# An antibody Fv against a bacterial KTSC domain-containing protein

The target was a bacterial KTSC domain-containing protein: MEQYANLNGHSGVMRYEISEDAIEIIFNDRSTYLYNAEKPGVKAVAEMQRLARIGMGLETYIQRHVRSDYFRKIR

The starting Fv, numbered sequentially along each chain, was: VH: EVQLVQSGAEVKKPGESLKISCKGSGYTLTYVAIGWVRQMPGKGLEWMGDIYLYFKKKYYSEKFKVQVTISADKSISTAYLQWSSLKASDTAMYYCARKVRERGHALDYWGQGTLVTVSS VL: DIVMTQTPLSLSVTPGQPASISCRSSQSLLDDGGKNKLHWYLQKPGQSPQLLIYEASNRFEGVPDRFSGSGSGTDFTLKISRVEAEDVGVYYCMQSLEVPLTFGQGTKVEIK

This is the structural model for those sequences.
Amino acid sequence: MEQYANLNGHSGVMRYEISEDAIEIIFNDRSTYLYNAEKPGVKAVAEMQRLARIGMGLETYIQRHVRSDYFRKIR
Amino acid sequence: EVQLVQSGAEVKKPGESLKISCKGSGYTLTYVAIGWVRQMPGKGLEWMGDIYLYFKKKYYSEKFKVQVTISADKSISTAYLQWSSLKASDTAMYYCARKVRERGHALDYWGQGTLVTVSS
Amino acid sequence: DIVMTQTPLSLSVTPGQPASISCRSSQSLLDDGGKNKLHWYLQKPGQSPQLLIYEASNRFEGVPDRFSGSGSGTDFTLKISRVEAEDVGVYYCMQSLEVPLTFGQGTKVEIK
């Protein structure tokens, strides 16, 4: 698990873990979601991985382009 | 057809190590997990954890997280369950099962089970 | 953890009669897509568990239509319209909404 830089300072994303064609995200309410190339898809996951590494824009991207299209809710 | 074939029964002494296996066939490996389920003699079913072989993501029940290691070798479509030091209380039947999103993350196909007996 | 409670824990049925098993969860099993992440399994004597019903009401391939599931949220029911000798065993509900996945304690079904 890596700490999300949160360069904006207002993101609810706390931590993330990038793996092959996947990303797991922990939000500040402790909810945890797994995203991969099946849900929401390879292009969306690649963008999410890129934004996670940058530390800005990840939550906005999810809200606008992914919404509830996760592969699995962990908690 | 989907098949999960587990390694054979084991008789062990306390303190010994053990690694049991579950080999899957008849399905595409991507996005499916193999889960491990314990059934102690005369008891119900307990989910121990699961692993996605393709992207190597694994989840544990907190009860089992420090007791066992779940691993996989995707090149041979095989998941593993491993103890570094067995206890008599590890005596149980251990099932593997396939978990898929299409069926709501249900455990749809099950292995035949591996009986592990740990006695002093 | 989500606690799954089954009732009854044991059931003795005359062949050809209906049977009903209840499963209650400590929190709603309804996901964001309106699907109940509740599944039913049968473990016949000496066998591995087998999936009967997934997402509350969908019969798995090869499961006879005398098995049906219903319910939503926290309350679920498995029904067998006419119990046959091959239906004996222990029935489990399981939730897959959150980690850890959790089973009910099981309902043993016997023929009278």

All structures and binding effects were computed with a model, and none was measured.

## CDR-H2 and the flanking loops

Once heavy-chain K57F was introduced, the predicted interaction with the target strengthened. Lys57 had formed salt bridges with target Glu17 and Glu24, whereas Phe57 lay against both and also reached target Ser19, Ala22 and Leu34. Covering this strand surface with a ring apparently outweighed pairing its charges, even though light-chain Glu98 lost its packing against target Arg75. This variant became the parent sequence, the basis for further mutation and comparison.

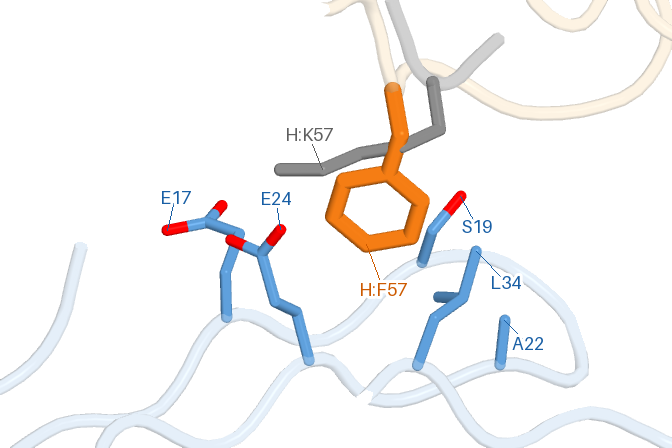
Heavy-chain K57F, with the old side chain in gray, the new one in orange, and target Glu17, Ser19, Ala22, Glu24 and Leu34 in blue. These views use one predicted model apiece and draw its polar contacts as dashes; only those that persist from model to model count as bonds in the text.

Set against the parent sequence, the heavy-chain Y31R+Y59H variant was inferior in predicted binding. Arg31 gained a salt bridge with target Glu38 but gave up the tyrosine's contacts with target Asn36 and Ala37. His59 kept the hydrogen bond to target Glu24, yet heavy-chain Asp50 and Tyr52 lost their polar links to target Arg72. The cost could not be assigned to either mutation, and neither was kept.

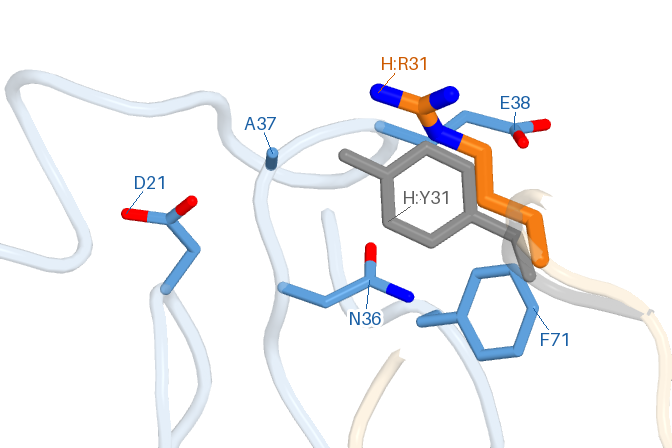
Heavy-chain Y31R beside target Asn36, Ala37, Glu38 and Phe71.

The sequence containing heavy-chain F55Y was predicted to bind more tightly. Phe55 had only grazed the target, but Tyr55 hydrogen-bonded to target Asp21 and Asn36 and settled against Ser19, Glu20 and Ala22. The added hydroxyl probably anchored the ring on this polar patch. The mutation was carried forward.

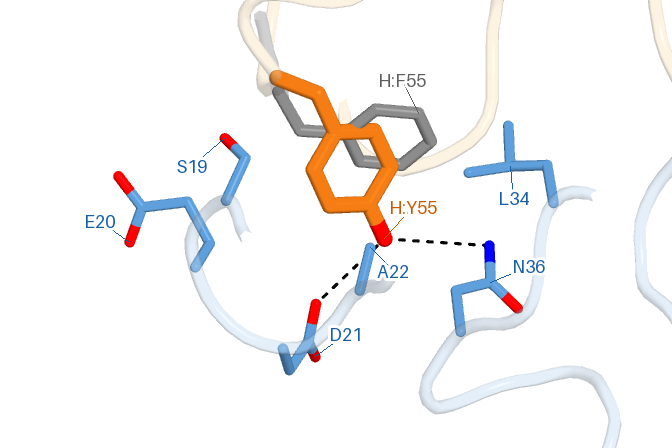
Heavy-chain F55Y among target Ser19, Glu20, Asp21, Ala22 and Asn36.

In the model, heavy-chain Y54R + light-chain E98I appeared to leave the antibody better at binding. Arg54 exchanged packing against target Glu20 for a salt bridge with Asp21 in the same acidic loop. Ile98 rested on target Lys73, Ile74 and Arg75, which the glutamate had scarcely reached. Either change could have supplied the gain, and both joined the parent sequence.

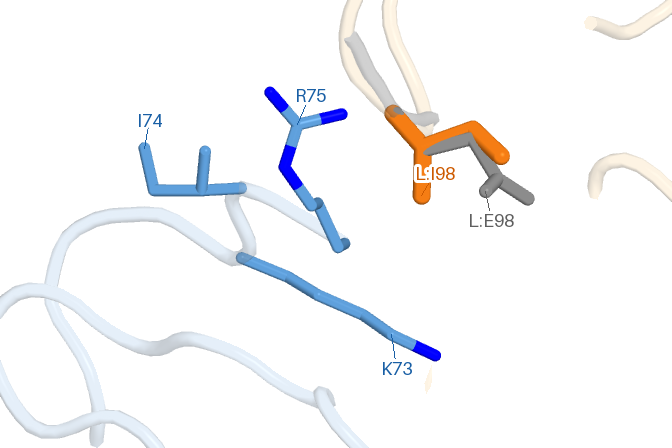
Light-chain E98I beside target Lys73, Ile74 and Arg75.

## The target strands bearing Glu24 and Arg72

The predicted affinity conferred by heavy-chain Y52F+Y59A trailed far behind that of the parent sequence. The mutations removed two hydroxyls that had hydrogen-bonded to target Arg72 and Glu24, respectively, along with the ring that had covered target Glu24 and Ile74. The model could not place this variant reliably, so its contacts were unknown, and it was dropped.

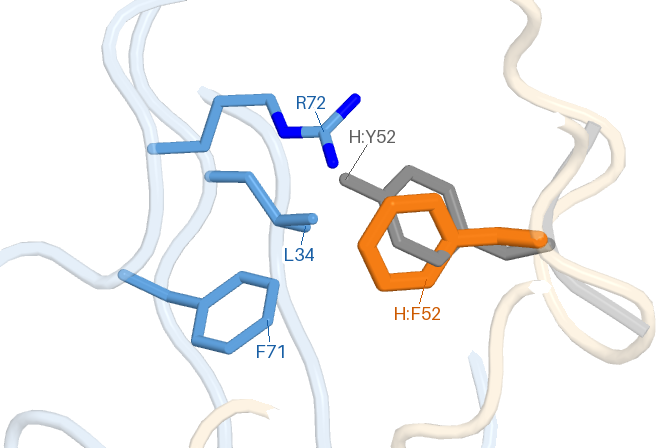
Heavy-chain Y52F near target Leu34, Phe71 and Arg72.

With heavy-chain F57L, the modelled interaction weakened sharply. Phe57 had spanned target Glu17, Ser19, Ala22, Ile23, Glu24 and Leu34, but leucine reached only Leu34. Heavy-chain Lys56 also lost its salt bridge with target Glu17, although heavy-chain Arg54 gained one with target Glu20. The site seemed to require a broad, flat ring beyond mere hydrophobicity, and Phe57 stayed.

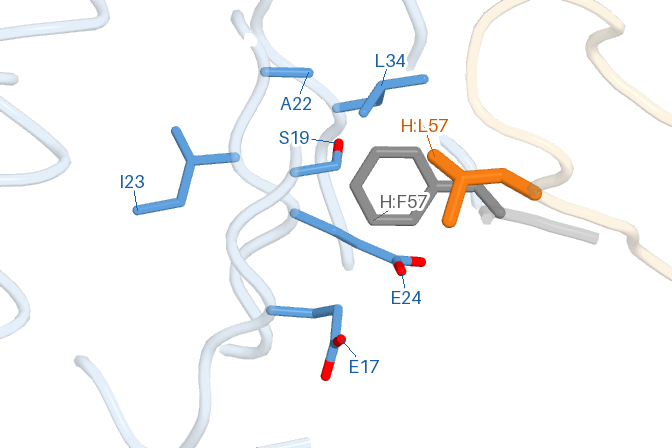
Heavy-chain F57L over target Glu17, Ser19, Ala22, Ile23, Glu24 and Leu34.

Compared with the parent sequence, the heavy-chain D50Q variant proved far inferior in computed binding. Asp50 had formed a salt bridge with target Arg72, which a neutral amide could not reproduce. No dependable structure emerged, so the lost charge pair was only the likely cause. Asp50 was retained.

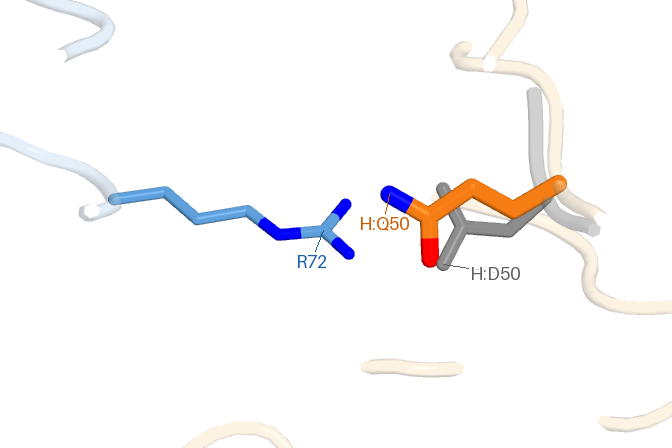
Heavy-chain D50Q, laid onto the parent sequence's pose, beside target Arg72.

The sequence containing heavy-chain Y59F was predicted to bind more loosely. Phe59 still lay against target Glu24 and Ile74 but could not hydrogen-bond to the glutamate. As in Y31R+Y59H, heavy-chain Asp50 and Tyr52 lost their polar links to target Arg72, suggesting that Tyr59 also helped to organize that network. The tyrosine was kept.

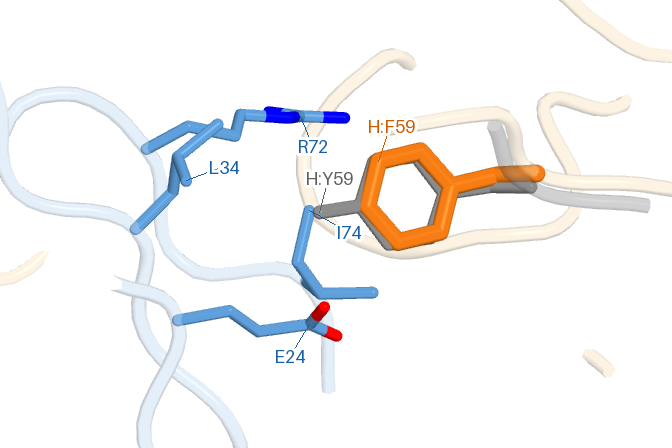
Heavy-chain Y59F with target Glu24, Leu34, Arg72 and Ile74.

## Heavy-chain positions 55 and 52

In the model, heavy-chain Y55L appeared to make the antibody worse at binding. Leu55 touched only target Ala22, forfeiting the hydrogen bonds to target Asp21 and Asn36 and the packing against Ser19 and Glu20. A new hydrogen bond from heavy-chain Tyr31 to target Asp21 evidently did not compensate, and the variant was set aside.

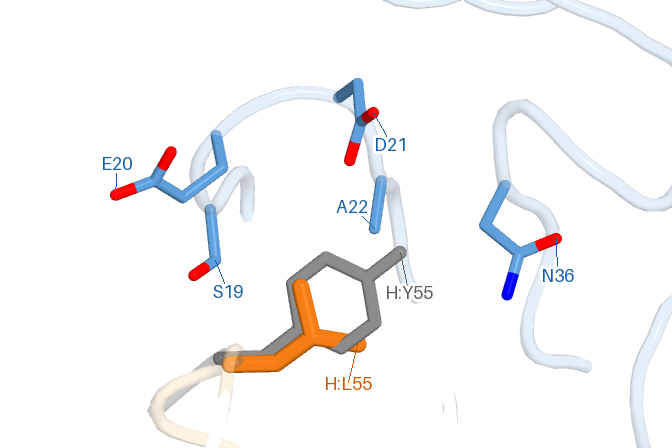
Heavy-chain Y55L near target Ser19, Glu20, Asp21, Ala22 and Asn36.

The computed affinity conferred by heavy-chain Y55I also trailed that of the parent sequence. Ile55 contacted target Ala22 and Leu34 and made a backbone hydrogen bond with target Ser19, while heavy-chain Lys56 lost its hold on target Glu17 and Ser19. Neither aliphatic residue offered a hydroxyl at the end of a ring, which probably explained the preference for tyrosine. Tyr55 remained.

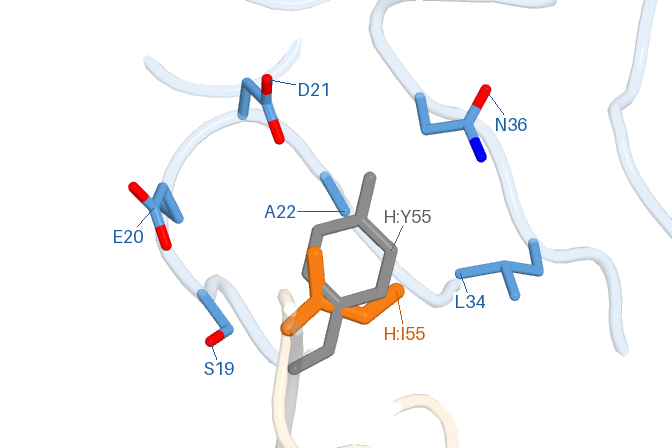
Heavy-chain Y55I near target Ser19, Asp21, Ala22, Leu34 and Asn36.

Once heavy-chain Y52F was introduced alone, the predicted interaction weakened. The ring still met target Leu34 and Phe71, but it no longer touched or hydrogen-bonded to target Arg72, so the hydroxyl seemed important. The setback was smaller than with Y52F+Y59A, implying that Y59A had added to that loss. Tyr52 was preserved.

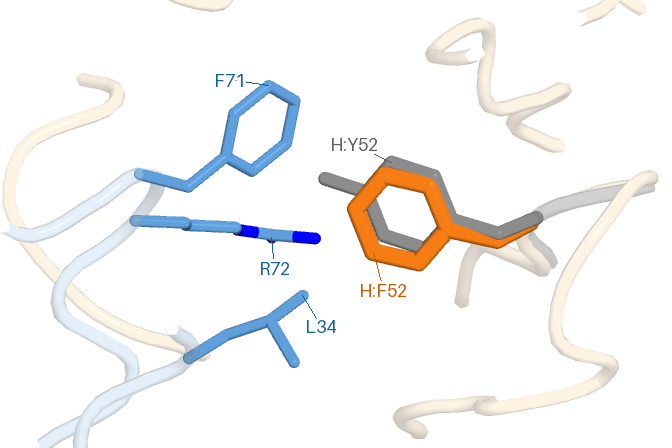
Heavy-chain Y52F with target Leu34, Phe71 and Arg72.

## CDR-H3 and the surroundings of target Arg72

The heavy-chain E102K variant was about indistinguishable from the parent sequence in predicted binding. Glu102 had sat near the like charge of target Glu38, while Lys102 found no lasting partner. Any repulsion there apparently cost little, and the mutation was not adopted.

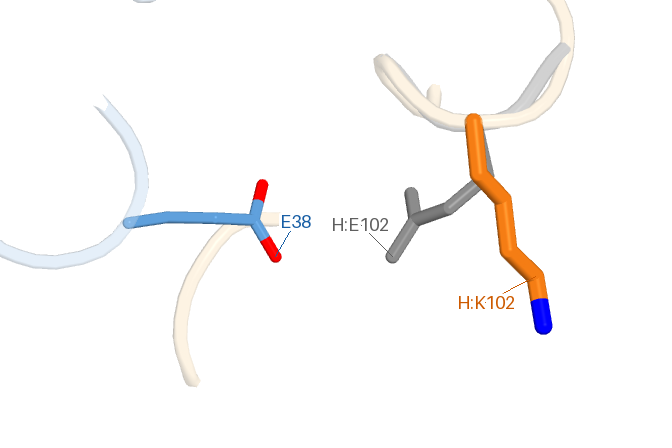
Heavy-chain E102K near target Glu38.

The sequence containing heavy-chain K99L bound more tightly in the model. Lys99 had held a positive charge close to target Arg72, whereas Leu99 packed against that residue. Replacing repulsion with a nonpolar contact plausibly produced the gain, and this variant became the parent sequence.

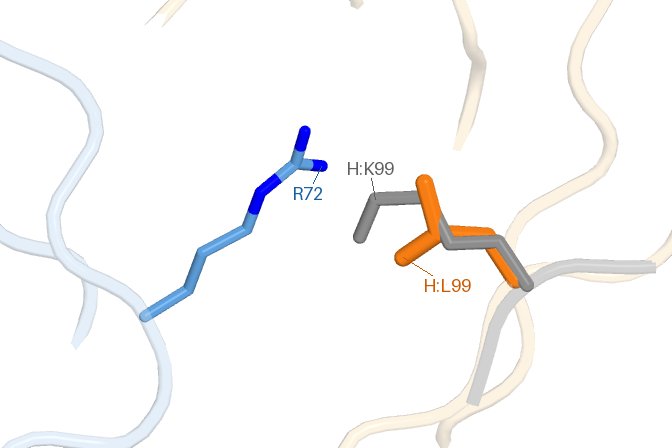
Heavy-chain K99L beside target Arg72.

In the model, heavy-chain Y59R appeared to leave the antibody much worse at binding. Arginine might in principle have paired with target Glu24, but it lacked the phenol ring that had bonded to that residue and covered target Ile74. It may also have been repelled by target Arg72, though the predicted structure was too uncertain to tell. The variant was discarded.

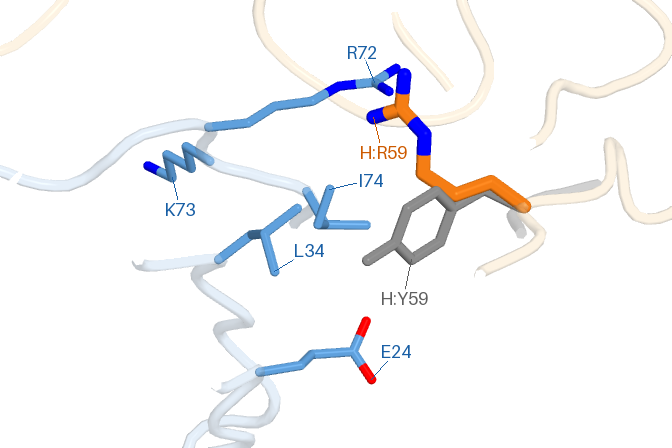
Heavy-chain Y59R, laid onto the parent sequence's pose, with target Glu24, Leu34, Arg72, Lys73 and Ile74.

The affinity predicted for heavy-chain L99W fell below that of the parent sequence. Trp99 still contacted target Arg72, but heavy-chain His105 lost both its packing against target Phe71 and its hydrogen bond to that residue's backbone. Heavy-chain Arg101 also ceased to pack against target Glu38. The bulky indole probably displaced the rest of CDR-H3, and Leu99 was kept.

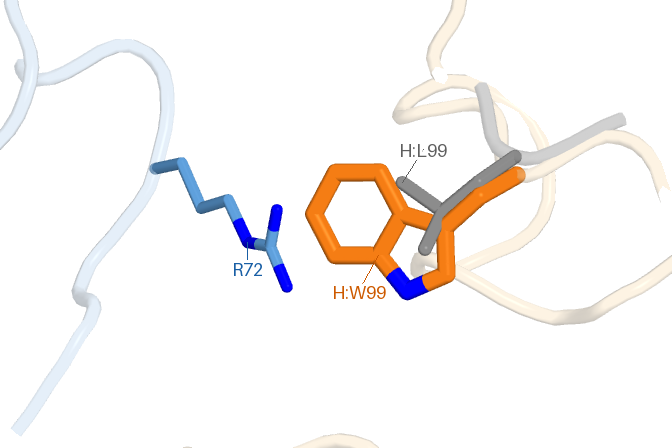
Heavy-chain L99W beside target Arg72.

## The whole interface

The best variant combined heavy-chain Y54R+F55Y+K57F+K99L with light-chain E98I. It was predicted to bind far better than the starting Fv, and its interface was modelled with confidence.

Its sequence was: VH: EVQLVQSGAEVKKPGESLKISCKGSGYTLTYVAIGWVRQMPGKGLEWMGDIYLRYKFKYYSEKFKVQVTISADKSISTAYLQWSSLKASDTAMYYCARLVRERGHALDYWGQGTLVTVSS VL: DIVMTQTPLSLSVTPGQPASISCRSSQSLLDDGGKNKLHWYLQKPGQSPQLLIYEASNRFEGVPDRFSGSGSGTDFTLKISRVEAEDVGVYYCMQSLIVPLTFGQGTKVEIK

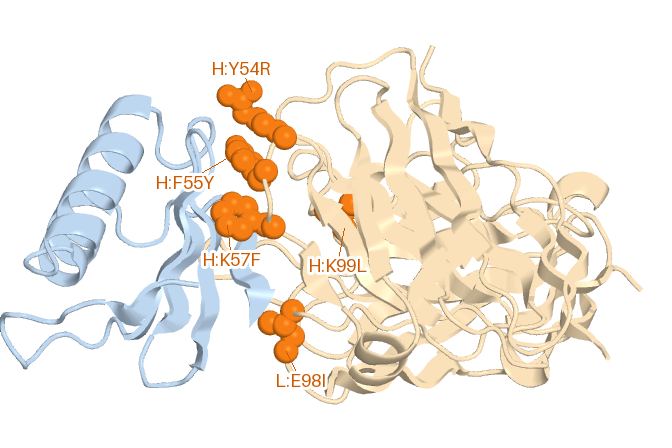
The final complex, with the target in pale blue, the antibody in pale orange and the side chains that differ from the start as orange spheres.

The predictions favored an aromatic heavy-chain CDR-H2: a broad ring at 57 across the target's strands, Tyr55 hydrogen-bonded to target Asp21 and Asn36, and Tyr59 bonded to target Glu24. Around target Arg72, they favored a negative charge at heavy-chain 50, a tyrosine hydroxyl at 52 and a moderately sized nonpolar side chain at 99. Heavy-chain Arg54 and light-chain Ile98 were supported only as a pair.

Heavy-chain Tyr31, Arg101 and His105 completed the modelled interface around target Phe71. Heavy-chain Lys74 paired with target Glu20, and light-chain Asp32 and Val99 held target Tyr70 and Ile74, respectively. None of these antibody positions was varied alone.

In the heavy chain, the predictions disfavored aliphatic replacements for the rings at 55 and 57, loss of the hydroxyl at 52, 55 or 59, glutamine at 50, arginine at 59, and either positive charge or great bulk at 99. Reversing the charge at 102 made no clear difference, whereas the charges facing target Arg72 appeared to matter for predicted binding.